# A nanobody against the dual adapter for phosphotyrosine and 3-phosphoinositide

The surface covered by this nanobody (VHH) was mostly helical. It combined a stretch rich in aromatic residues and leucines, at the start of the target chain, with a later helix bearing both hydrophobic and charged side chains. The target was the dual adapter for phosphotyrosine and 3-phosphotyrosine and 3-phosphoinositide, possibly just one domain of it.

Target sequence: FWASLGAFLFQLGTKEGYLTKQGGLVKTWKTRWFTLHRNELKYFKDQMSPEPIRILDLTECSAVQFDYSQERVNCFCLVFPFRTFYLCAKTGVEADEWIKILRWKLSQIRKQLDQREGTIRSRSFIFK

Starting nanobody: QVQLVESGGGLVQAGGSLRLSCAASGAIDSIDAFTWFRQAPGKEREFVAAVASFIDLTTYLPSVKGRFTISRDNAKNTVYLQMSSLKPEDTAVYYCGGVNLSRVTPSNLVNYWGQGTQVTVSS

Co-folded model of the target and the binder:
């Protein structure tokens, strides 16, 4: 069945879980519920929250990097033009999984952009 | 361009085991998932298993779950299908497939196919 493969491929592009992030204005650390779906990384106060605190557009993210500069372990950062977000997972395994899927997502975005630069128009940019 | 070459097929008695290999070459960084499909004579090509190229995520056709294991060896750019407890109904040509999510369409989820390897399970 092609439907089974389709469901599996859809699952590849999603991840959810708690991460601890450094605050923007006040540099304290806060635990947030993160969701990755398509090209959006959202974070919420908790899993039950109906509205995200912020939606991050991964098409604007230039890098996902291990971060050894914090006094916390299992940390990585997301580099955006407007801000670098510092995140820490509860375990090294969780941090590695987040880094792998986020880096893969950035690679996917770059591949899509390269294909579109090889053609005249990207329809997704026209109708968003 | 991606090239996929299957090997390891053959004749085996029911209850036996066989390991298929799929060697990938070319622009394999573009592959987001590897798949195995099979096609028995007179039947449609049937999904068997898939594995993500970058995380340890797999899925299986229900009738082979527990008997077949898909895996990958990134150092060798090779995907395996370990088949055990083989049954005559597992007889088919087995195809390795590669998925590039940037190129999938609603009608075509697999972008690259190997030529297939025959597996025959006798009573």
């Amino acid at each position: 069945f092609w439907a089974s493969l389709g469901a599996f491929l859809f699952q590849l592009g999603t991840k959810e879980g708690y991460l601890t992030k450094q605050g923007g204005l006040v540099k304290t650390w806060k635990t947030r519920w993160f969701t990755l779906h398509r090209n959006e990384l959202k974070y919420f106060k908790d899993q039950m929250s109906p509205e995200p605190i912020r939606i991050l557009d991964l098409t604007e993210c230039s890098a996902v990097q291990f971060d050894y500069s914090q006094e916390r372990v299992n940390c990585f950062c997301l580099v955006f033009p407007f801000r670098t977000f510092y995140l820490c997972a509860k375990t090294g395994v969780e941090a590695d999984e987040w880094i792998k899927i986020l880096r893969w997502k950035l690679s996917q975005i770059r591949k899509q952009l390269d294909q579109r630069e090889g053609t005249i128009r990207s329809r997704s940019f026209i109708f968003k | 361009q991606v090239q996929l070459v299957e090997s390891g097929g053959g004749l085996v008695q029911a209850g036996g085991s066989l390991r298929l290999s799929c060697a990938a070459s070319g622009a394999i960084d573009s592959i987001d998932a590897f798949t195995w499909f099979r096609q028995a004579p007179g039947k449609e090509r049937e999904f068997v298993a898939a594995v993500a190229s970058f995380i340890d995520l797999t899925t299986y056709l229900p009738s082979v779950k527990g008997r077949f294991t898909i895996s990958r060896d990134n150092a060798k750019n090779t995907v395996y299908l370990q088949m055990s407890s083989l049954k005559p109904e597992d007889t088919a040509v087995y195809y390795c497939g590669g998925v590039n999510l940037s190129r999938v369409t609603p009608s075509n989820l697999v972008n690259y196919w190997g030529q297939g390897t025959q597996v025959t399970v006798s009573s």

All structures and outcomes here were computed, and none was confirmed by experiment. Numbering is sequential along each chain and follows no antibody scheme. In each trial a script edited the binder, working from the best design so far, called the current lead.

## CDR2 and the patch around target Trp104

Trial 1 made the edits Phe54→Ile and Val110→Ile. Binder Phe54 had rested against target Leu12, Ile101 and Trp104, and Val110, in CDR3, against target Trp2. The variant was predicted to bind worse. Ile54 kept only target Trp104, and Ile110 merely grazed target Leu5. The smaller side chain at 54 probably could not span the two helices, though either edit may have contributed.

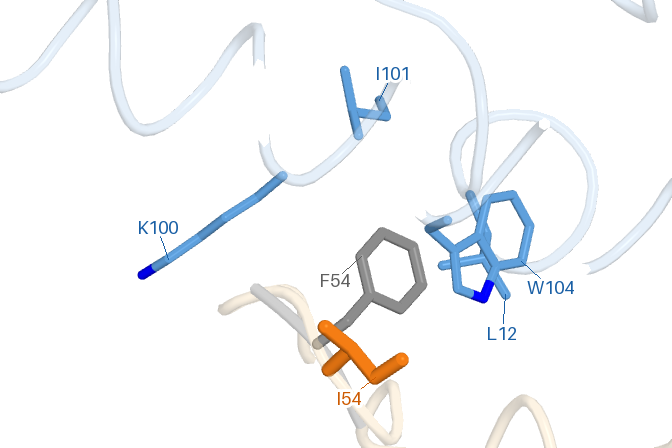
Phe54→Ile, with the old side chain in gray, the new one in orange, and target Leu12, Lys100, Ile101 and Trp104 in blue. In every panel, a dashed line is a polar contact in that particular model; the text follows the consensus of the predictions, so the two can differ.

Trial 2 paired the same Phe54→Ile edit with Ser102→Thr in CDR3, where the serine had only brushed target Gln108, Lys111, Gln112 and Gln115. Computed binding went down. Ile54 again lost target Leu12 and Ile101, while Thr102 stayed marginal. The repeated loss pointed to position 54 as the likely cause.

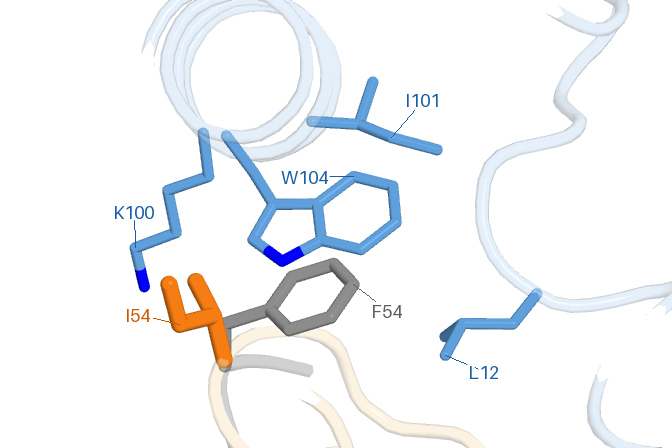
Phe54→Ile beside target Leu12, Lys100, Ile101 and Trp104.

Trial 3 combined Thr35→Tyr, at a CDR1 position touching target Leu5, with Phe54→Leu at the patch around target Trp104. The modelled interface deteriorated sharply. The binder could not be placed reliably, so no contacts were available to explain the result.

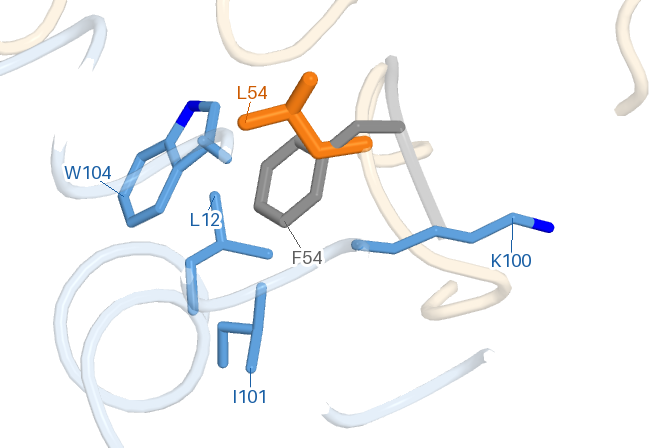
Phe54→Leu, laid onto the earlier design's pose, with target Leu12, Lys100, Ile101 and Trp104.

## The helix face from target Trp104 to Gln112

Trial 4 introduced Thr58→Trp and Ser102→Leu. Both old residues had made only glancing contact, Thr58 with target Phe8 and Ser102 with the stretch from target Gln108 to Gln115. This design was predicted to bind better and became the current lead. Leu102 settled against target Gln108, Lys111 and Gln112, and binder Asp29 gained a backbone hydrogen bond to that lysine. Trp58 still hardly reached target Phe8, making leucine the likelier contributor, although neither edit was tested alone. Glutamine and lysine have polar tips, but their hydrocarbon stems can support a nonpolar neighbour.

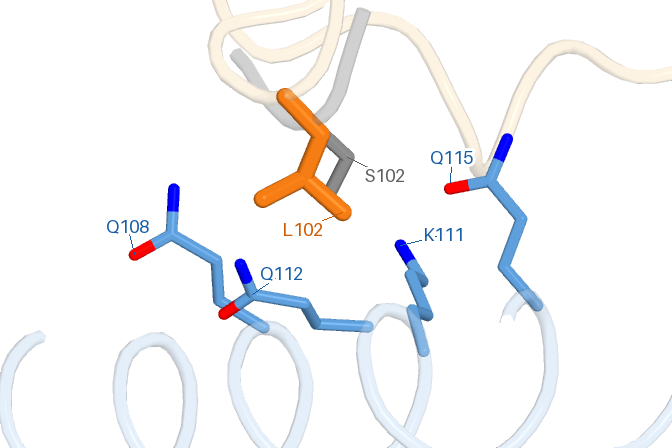
Ser102→Leu with target Gln108, Lys111, Gln112 and Gln115.

Trial 5 tried Asp32→Val and Thr35→Ile, both in CDR1. Asp32 had lain against target Trp104 and hydrogen-bonded to it, while Thr35 touched target Leu5. The variant was expected to be a much weaker binder, and the prediction gave no dependable arrangement of the complex. A valine side chain cannot form the aspartate's hydrogen bond, but whether that caused the drop remained unclear.

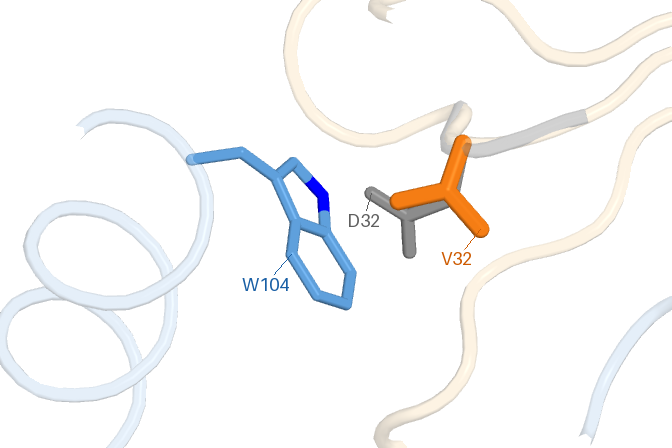
Asp32→Val, laid onto the earlier design's pose, beside target Trp104.

Trial 6 made Phe54→Met and Leu102→Gln. The phenylalanine had bridged target Leu12, Ile101 and Trp104, and the leucine had covered target Gln108, Lys111 and Gln112. Computed binding fell steeply. Met54 retained only target Trp104. Gln102 hydrogen-bonded to the backbone of target Gln108 and touched Gln112, but left Lys111. The new bond apparently did not make up for reduced nonpolar packing at both sites.

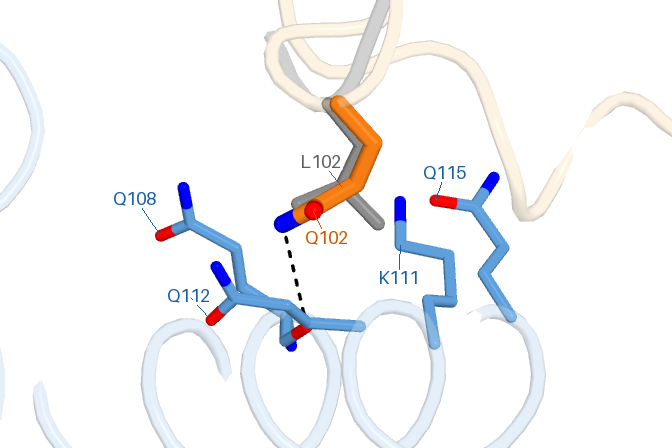
Leu102→Gln with target Gln108, Lys111, Gln112 and Gln115.

## The end of the target's first helix and nearby contacts

Trial 7 brought in Thr35→Phe and Leu57→Gln. Thr35 had contacted target Leu5, and Leu57, in CDR2, target Phe8 and Gln11. The modelled interface improved, and both edits were carried forward. Phe35 stayed on target Leu5, while Gln57 hydrogen-bonded to the backbone of target Gly13 and Thr14. Backbone groups are often exposed where a helix ends, which may explain why a polar side chain suited this spot, though the edits were not separated. Binder Ile55 also gained target Leu12 and Trp104. The improvement came even though binder Asp29 lost its bond to target Lys111, and binder Asp32 its hold on target Trp104.

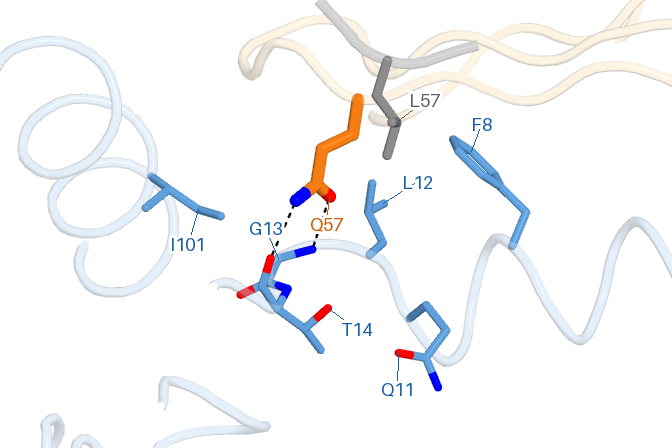
Leu57→Gln with target Phe8, Gln11, Leu12, Gly13 and Thr14.

Trial 8 tested Ile55→Val and Leu102→Val. In the current lead, Ile55 met target Leu12, Lys100, Ile101 and Trp104, and Leu102 met target Lys111 and Gln112. The design was predicted to bind far worse. Val55 kept target Ile101 and Trp104, and Val102 only target Lys111, suggesting that valine was too short at one or both positions.

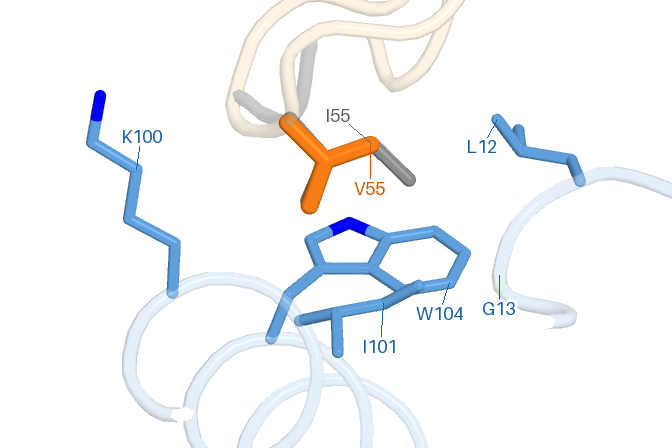
Ile55→Val with target Leu12, Lys100, Ile101 and Trp104.

Trial 9 made Gln57→Arg and Ser107→Gly. Gln57 had bonded to the backbone of target Gly13 and Thr14, whereas Ser107, in CDR3, had no consistent contact. Computed binding went up, and this variant became the current lead. Arg57 lay against target Phe8 and Leu12 and hydrogen-bonded to the backbone of target Gln11, Leu12 and Thr14. Its long stem and polar tip seemed to serve both needs of the site, despite the nearby positive charge of target Lys15. Binder Asp29 and Asp32 recovered the contacts lost in trial 7, while Ile55 shifted to target Glu97. Gly107 made no steady contact, but an effect on loop shape could not be excluded.

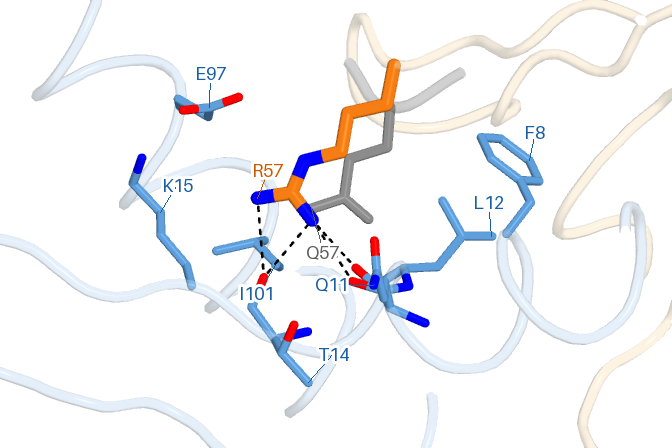
Gln57→Arg with target Phe8, Gln11, Leu12, Thr14 and Lys15.

Trial 10 restored two starting residues through Arg57→Leu and Trp58→Thr. Arg57 had supplied both packing and backbone bonds, while Trp58 only skimmed target Phe8. The result was expected to be a far weaker binder. Leu57 touched target Phe8, Gln11 and Leu12 without hydrogen bonding, and Thr58 was as peripheral as the tryptophan. The missing bonds were the most plausible cause.

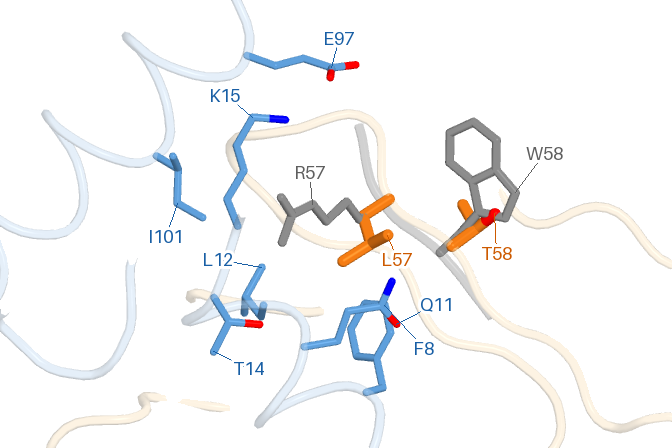
Arg57→Leu and Trp58→Thr with target Phe8, Gln11, Leu12, Thr14 and Lys15.

## Contacts across both target helices

Trial 11 combined Val51→Tyr in CDR2 with Leu109→Ile in CDR3. In the current lead, Val51 lightly touched target Phe8, and Leu109 grazed target Trp2, Leu5, Gly6 and Leu9. Computed binding dropped a long way, and no trustworthy placement emerged. Such faint contacts did not explain the drop, and one of these residues may instead have supported the nanobody's own structure.

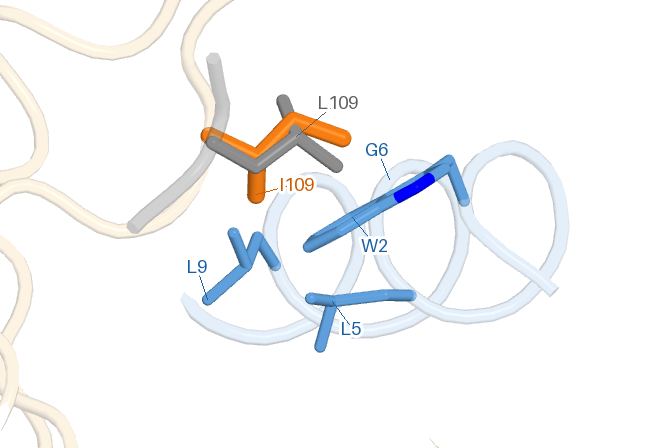
Leu109→Ile with target Trp2, Leu5, Gly6 and Leu9.

Trial 12 made Phe54→Met, at the contact with target Leu12, Ile101 and Trp104, and Leu102→Thr, at the contact with target Gln108, Lys111 and Gln112. The modelled interface deteriorated greatly. Met54 held only target Trp104, and Thr102 only target Lys111. A new salt bridge from binder Asp56 to target Lys100 apparently could not offset the lost packing.

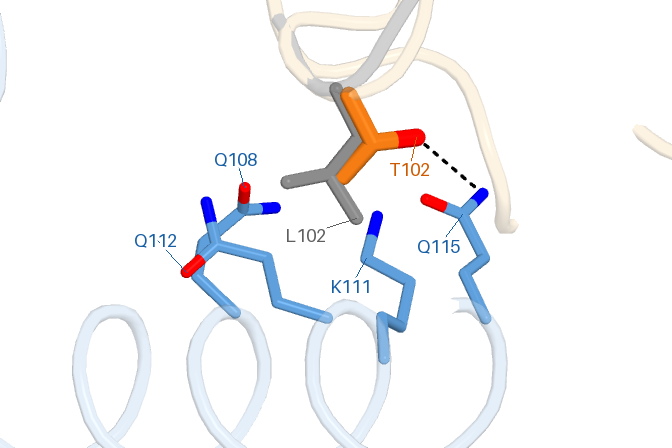
Leu102→Thr with target Gln108, Lys111, Gln112 and Gln115.

Trial 13 introduced Phe35→His and Ile55→Gln, replacing residues that had rested on target Leu5 and Glu97 respectively. The variant was predicted to bind much worse. His35 scarcely reached target Leu5. Gln55 hydrogen-bonded to the backbone of target Gly13, but binder Arg57 lost its bond to target Leu12. Histidine may have suited the leucine surface poorly, or glutamine may have disturbed the nearby arginine.

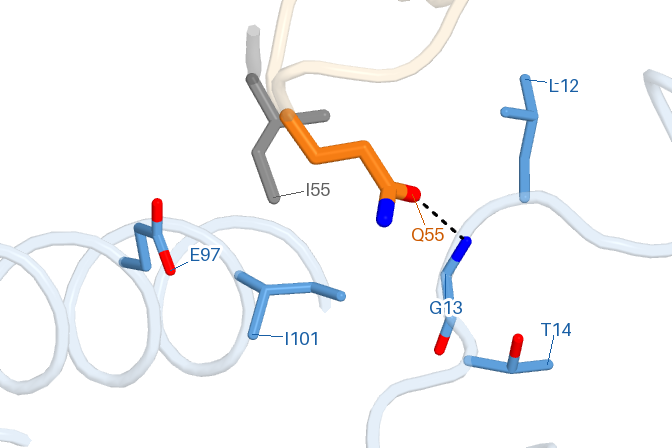
Ile55→Gln with target Leu12, Gly13, Thr14 and Glu97.

Trial 14 tried Ile55→Leu and Leu101→His. Ile55 had touched target Glu97, and binder Leu101 had sat against target Leu9 and Trp104. Computed binding went far down. His101 had no stable partner, and Leu55 moved onto target Lys100, Ile101 and Trp104, while binder Phe54 lost target Leu12 and Ile101. A polar ring probably fitted the hydrophobic site badly, and Leu55 may also have displaced the phenylalanine.

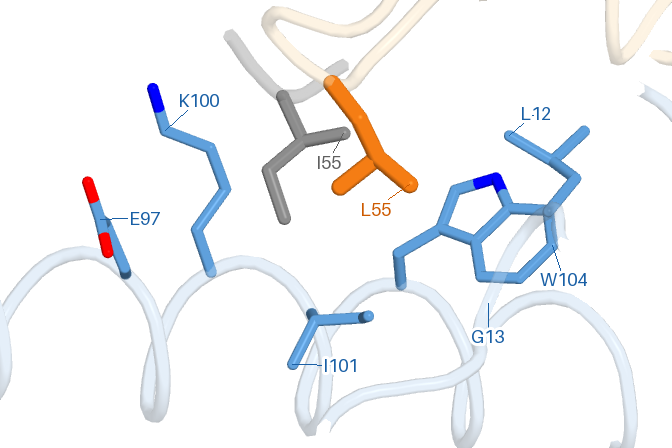
Ile55→Leu with target Glu97, Lys100, Ile101 and Trp104.

Trial 15 paired Phe54→Asp with Leu102→Met, changing the residues that covered the patch around target Trp104 and the stems of target Gln108, Lys111 and Gln112. A much weaker binder was expected from this pair. Asp54 only brushed target Trp104, and Met102 shifted along the helix to target Gln112 and Gln115. Putting a small, charged group against a hydrophobic patch was probably costly, though methionine's share was unknown.

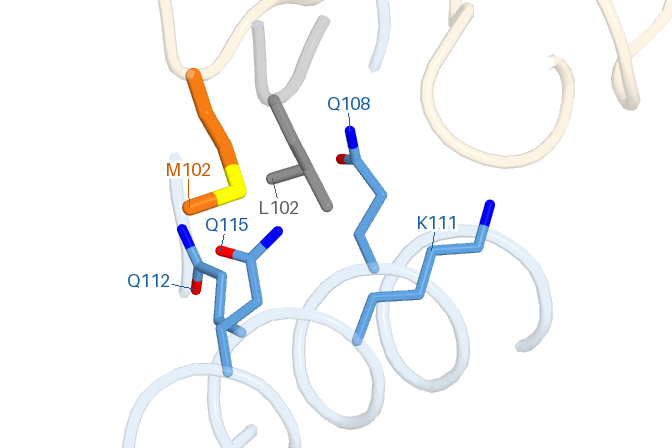
Leu102→Met with target Gln108, Lys111, Gln112 and Gln115.

Trial 16 made Arg57→Leu and Leu102→Val. The arginine had bonded to the backbone of target Gln11, Leu12 and Thr14, and the leucine had lain along target Gln108, Lys111 and Gln112. The modelled interface became far poorer. Leu57 contacted target Phe8, Gln11 and Leu12 but formed no hydrogen bonds, and Val102 lost target Gln108. Both edits had appeared in earlier unfavorable pairs, and both plausibly contributed.

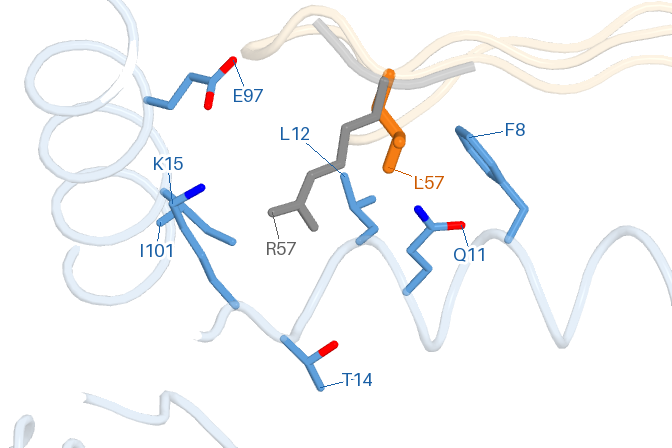
Arg57→Leu with target Phe8, Gln11, Leu12, Thr14 and Lys15.

Trial 17 combined Ile55→Phe, next to target Glu97, with Arg57→Met, where arginine had engaged target Phe8, Leu12 and the adjoining backbone. The design was predicted to bind far worse. Met57 touched target Phe8, Gln11 and Leu12 without the backbone bonds. Phe55 spread over target Leu12, Lys100, Ile101 and Trp104, while binder Phe54 lost target Leu12 and Ile101. Beyond the missing bonds, binder positions 54 and 55 seemed to compete for one patch, as in trial 14.

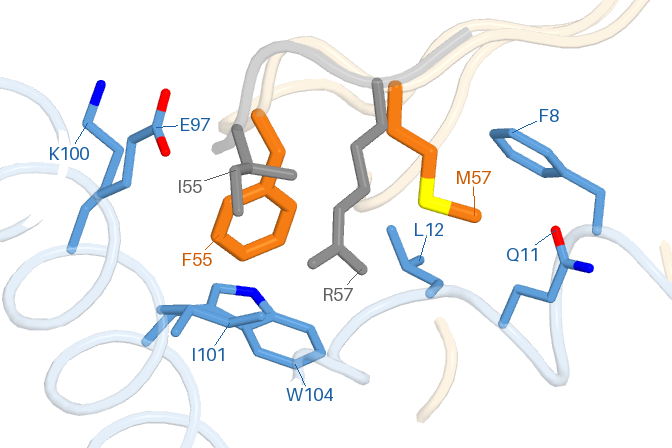
Arg57→Met and Ile55→Phe with target Phe8, Gln11, Leu12, Lys100, Ile101 and Trp104.

## The whole interface

The best design was the one from trial 9, carrying Thr35→Phe, Leu57→Arg, Thr58→Trp, Ser102→Leu and Ser107→Gly. It was predicted to bind far better than the starting nanobody, and its interface was modelled with confidence.

Final nanobody: QVQLVESGGGLVQAGGSLRLSCAASGAIDSIDAFFWFRQAPGKEREFVAAVASFIDRWTYLPSVKGRFTISRDNAKNTVYLQMSSLKPEDTAVYYCGGVNLLRVTPGNLVNYWGQGTQVTVSS

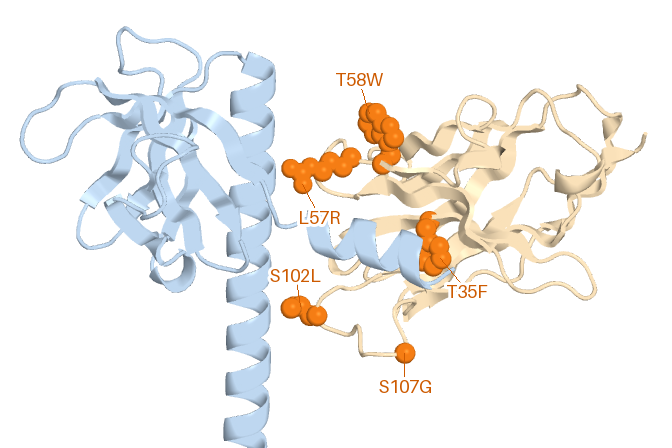
The final complex, with the target in pale blue, the binder in pale orange, and side chains that differ from the start as orange spheres.

Because edits always came in pairs, the preferences of single positions were inferred. The predictions most consistently favored three binder residues: aromatic Phe54 spanning target Leu12, Ile101 and Trp104; Arg57, a long hydrogen-bond donor, at the end of the target's first helix; and nonpolar Leu102 along target Gln108, Lys111 and Gln112. Around them, the favored design had hydrophobic Phe35 and Phe47 on target Leu5, Leu101 on target Leu9 and Trp104, and Asp32 hydrogen-bonded to that tryptophan.

The predictions disfavored designs with nonaromatic residues at binder position 54, leucine or methionine in place of Arg57, or shorter, more polar or more flexible replacements for Leu102. They also went against designs with histidine at 35 or 101, and against each replacement tried for Ile55. Overall, they favored keeping the packing across both helices intact over gaining a new contact at its expense.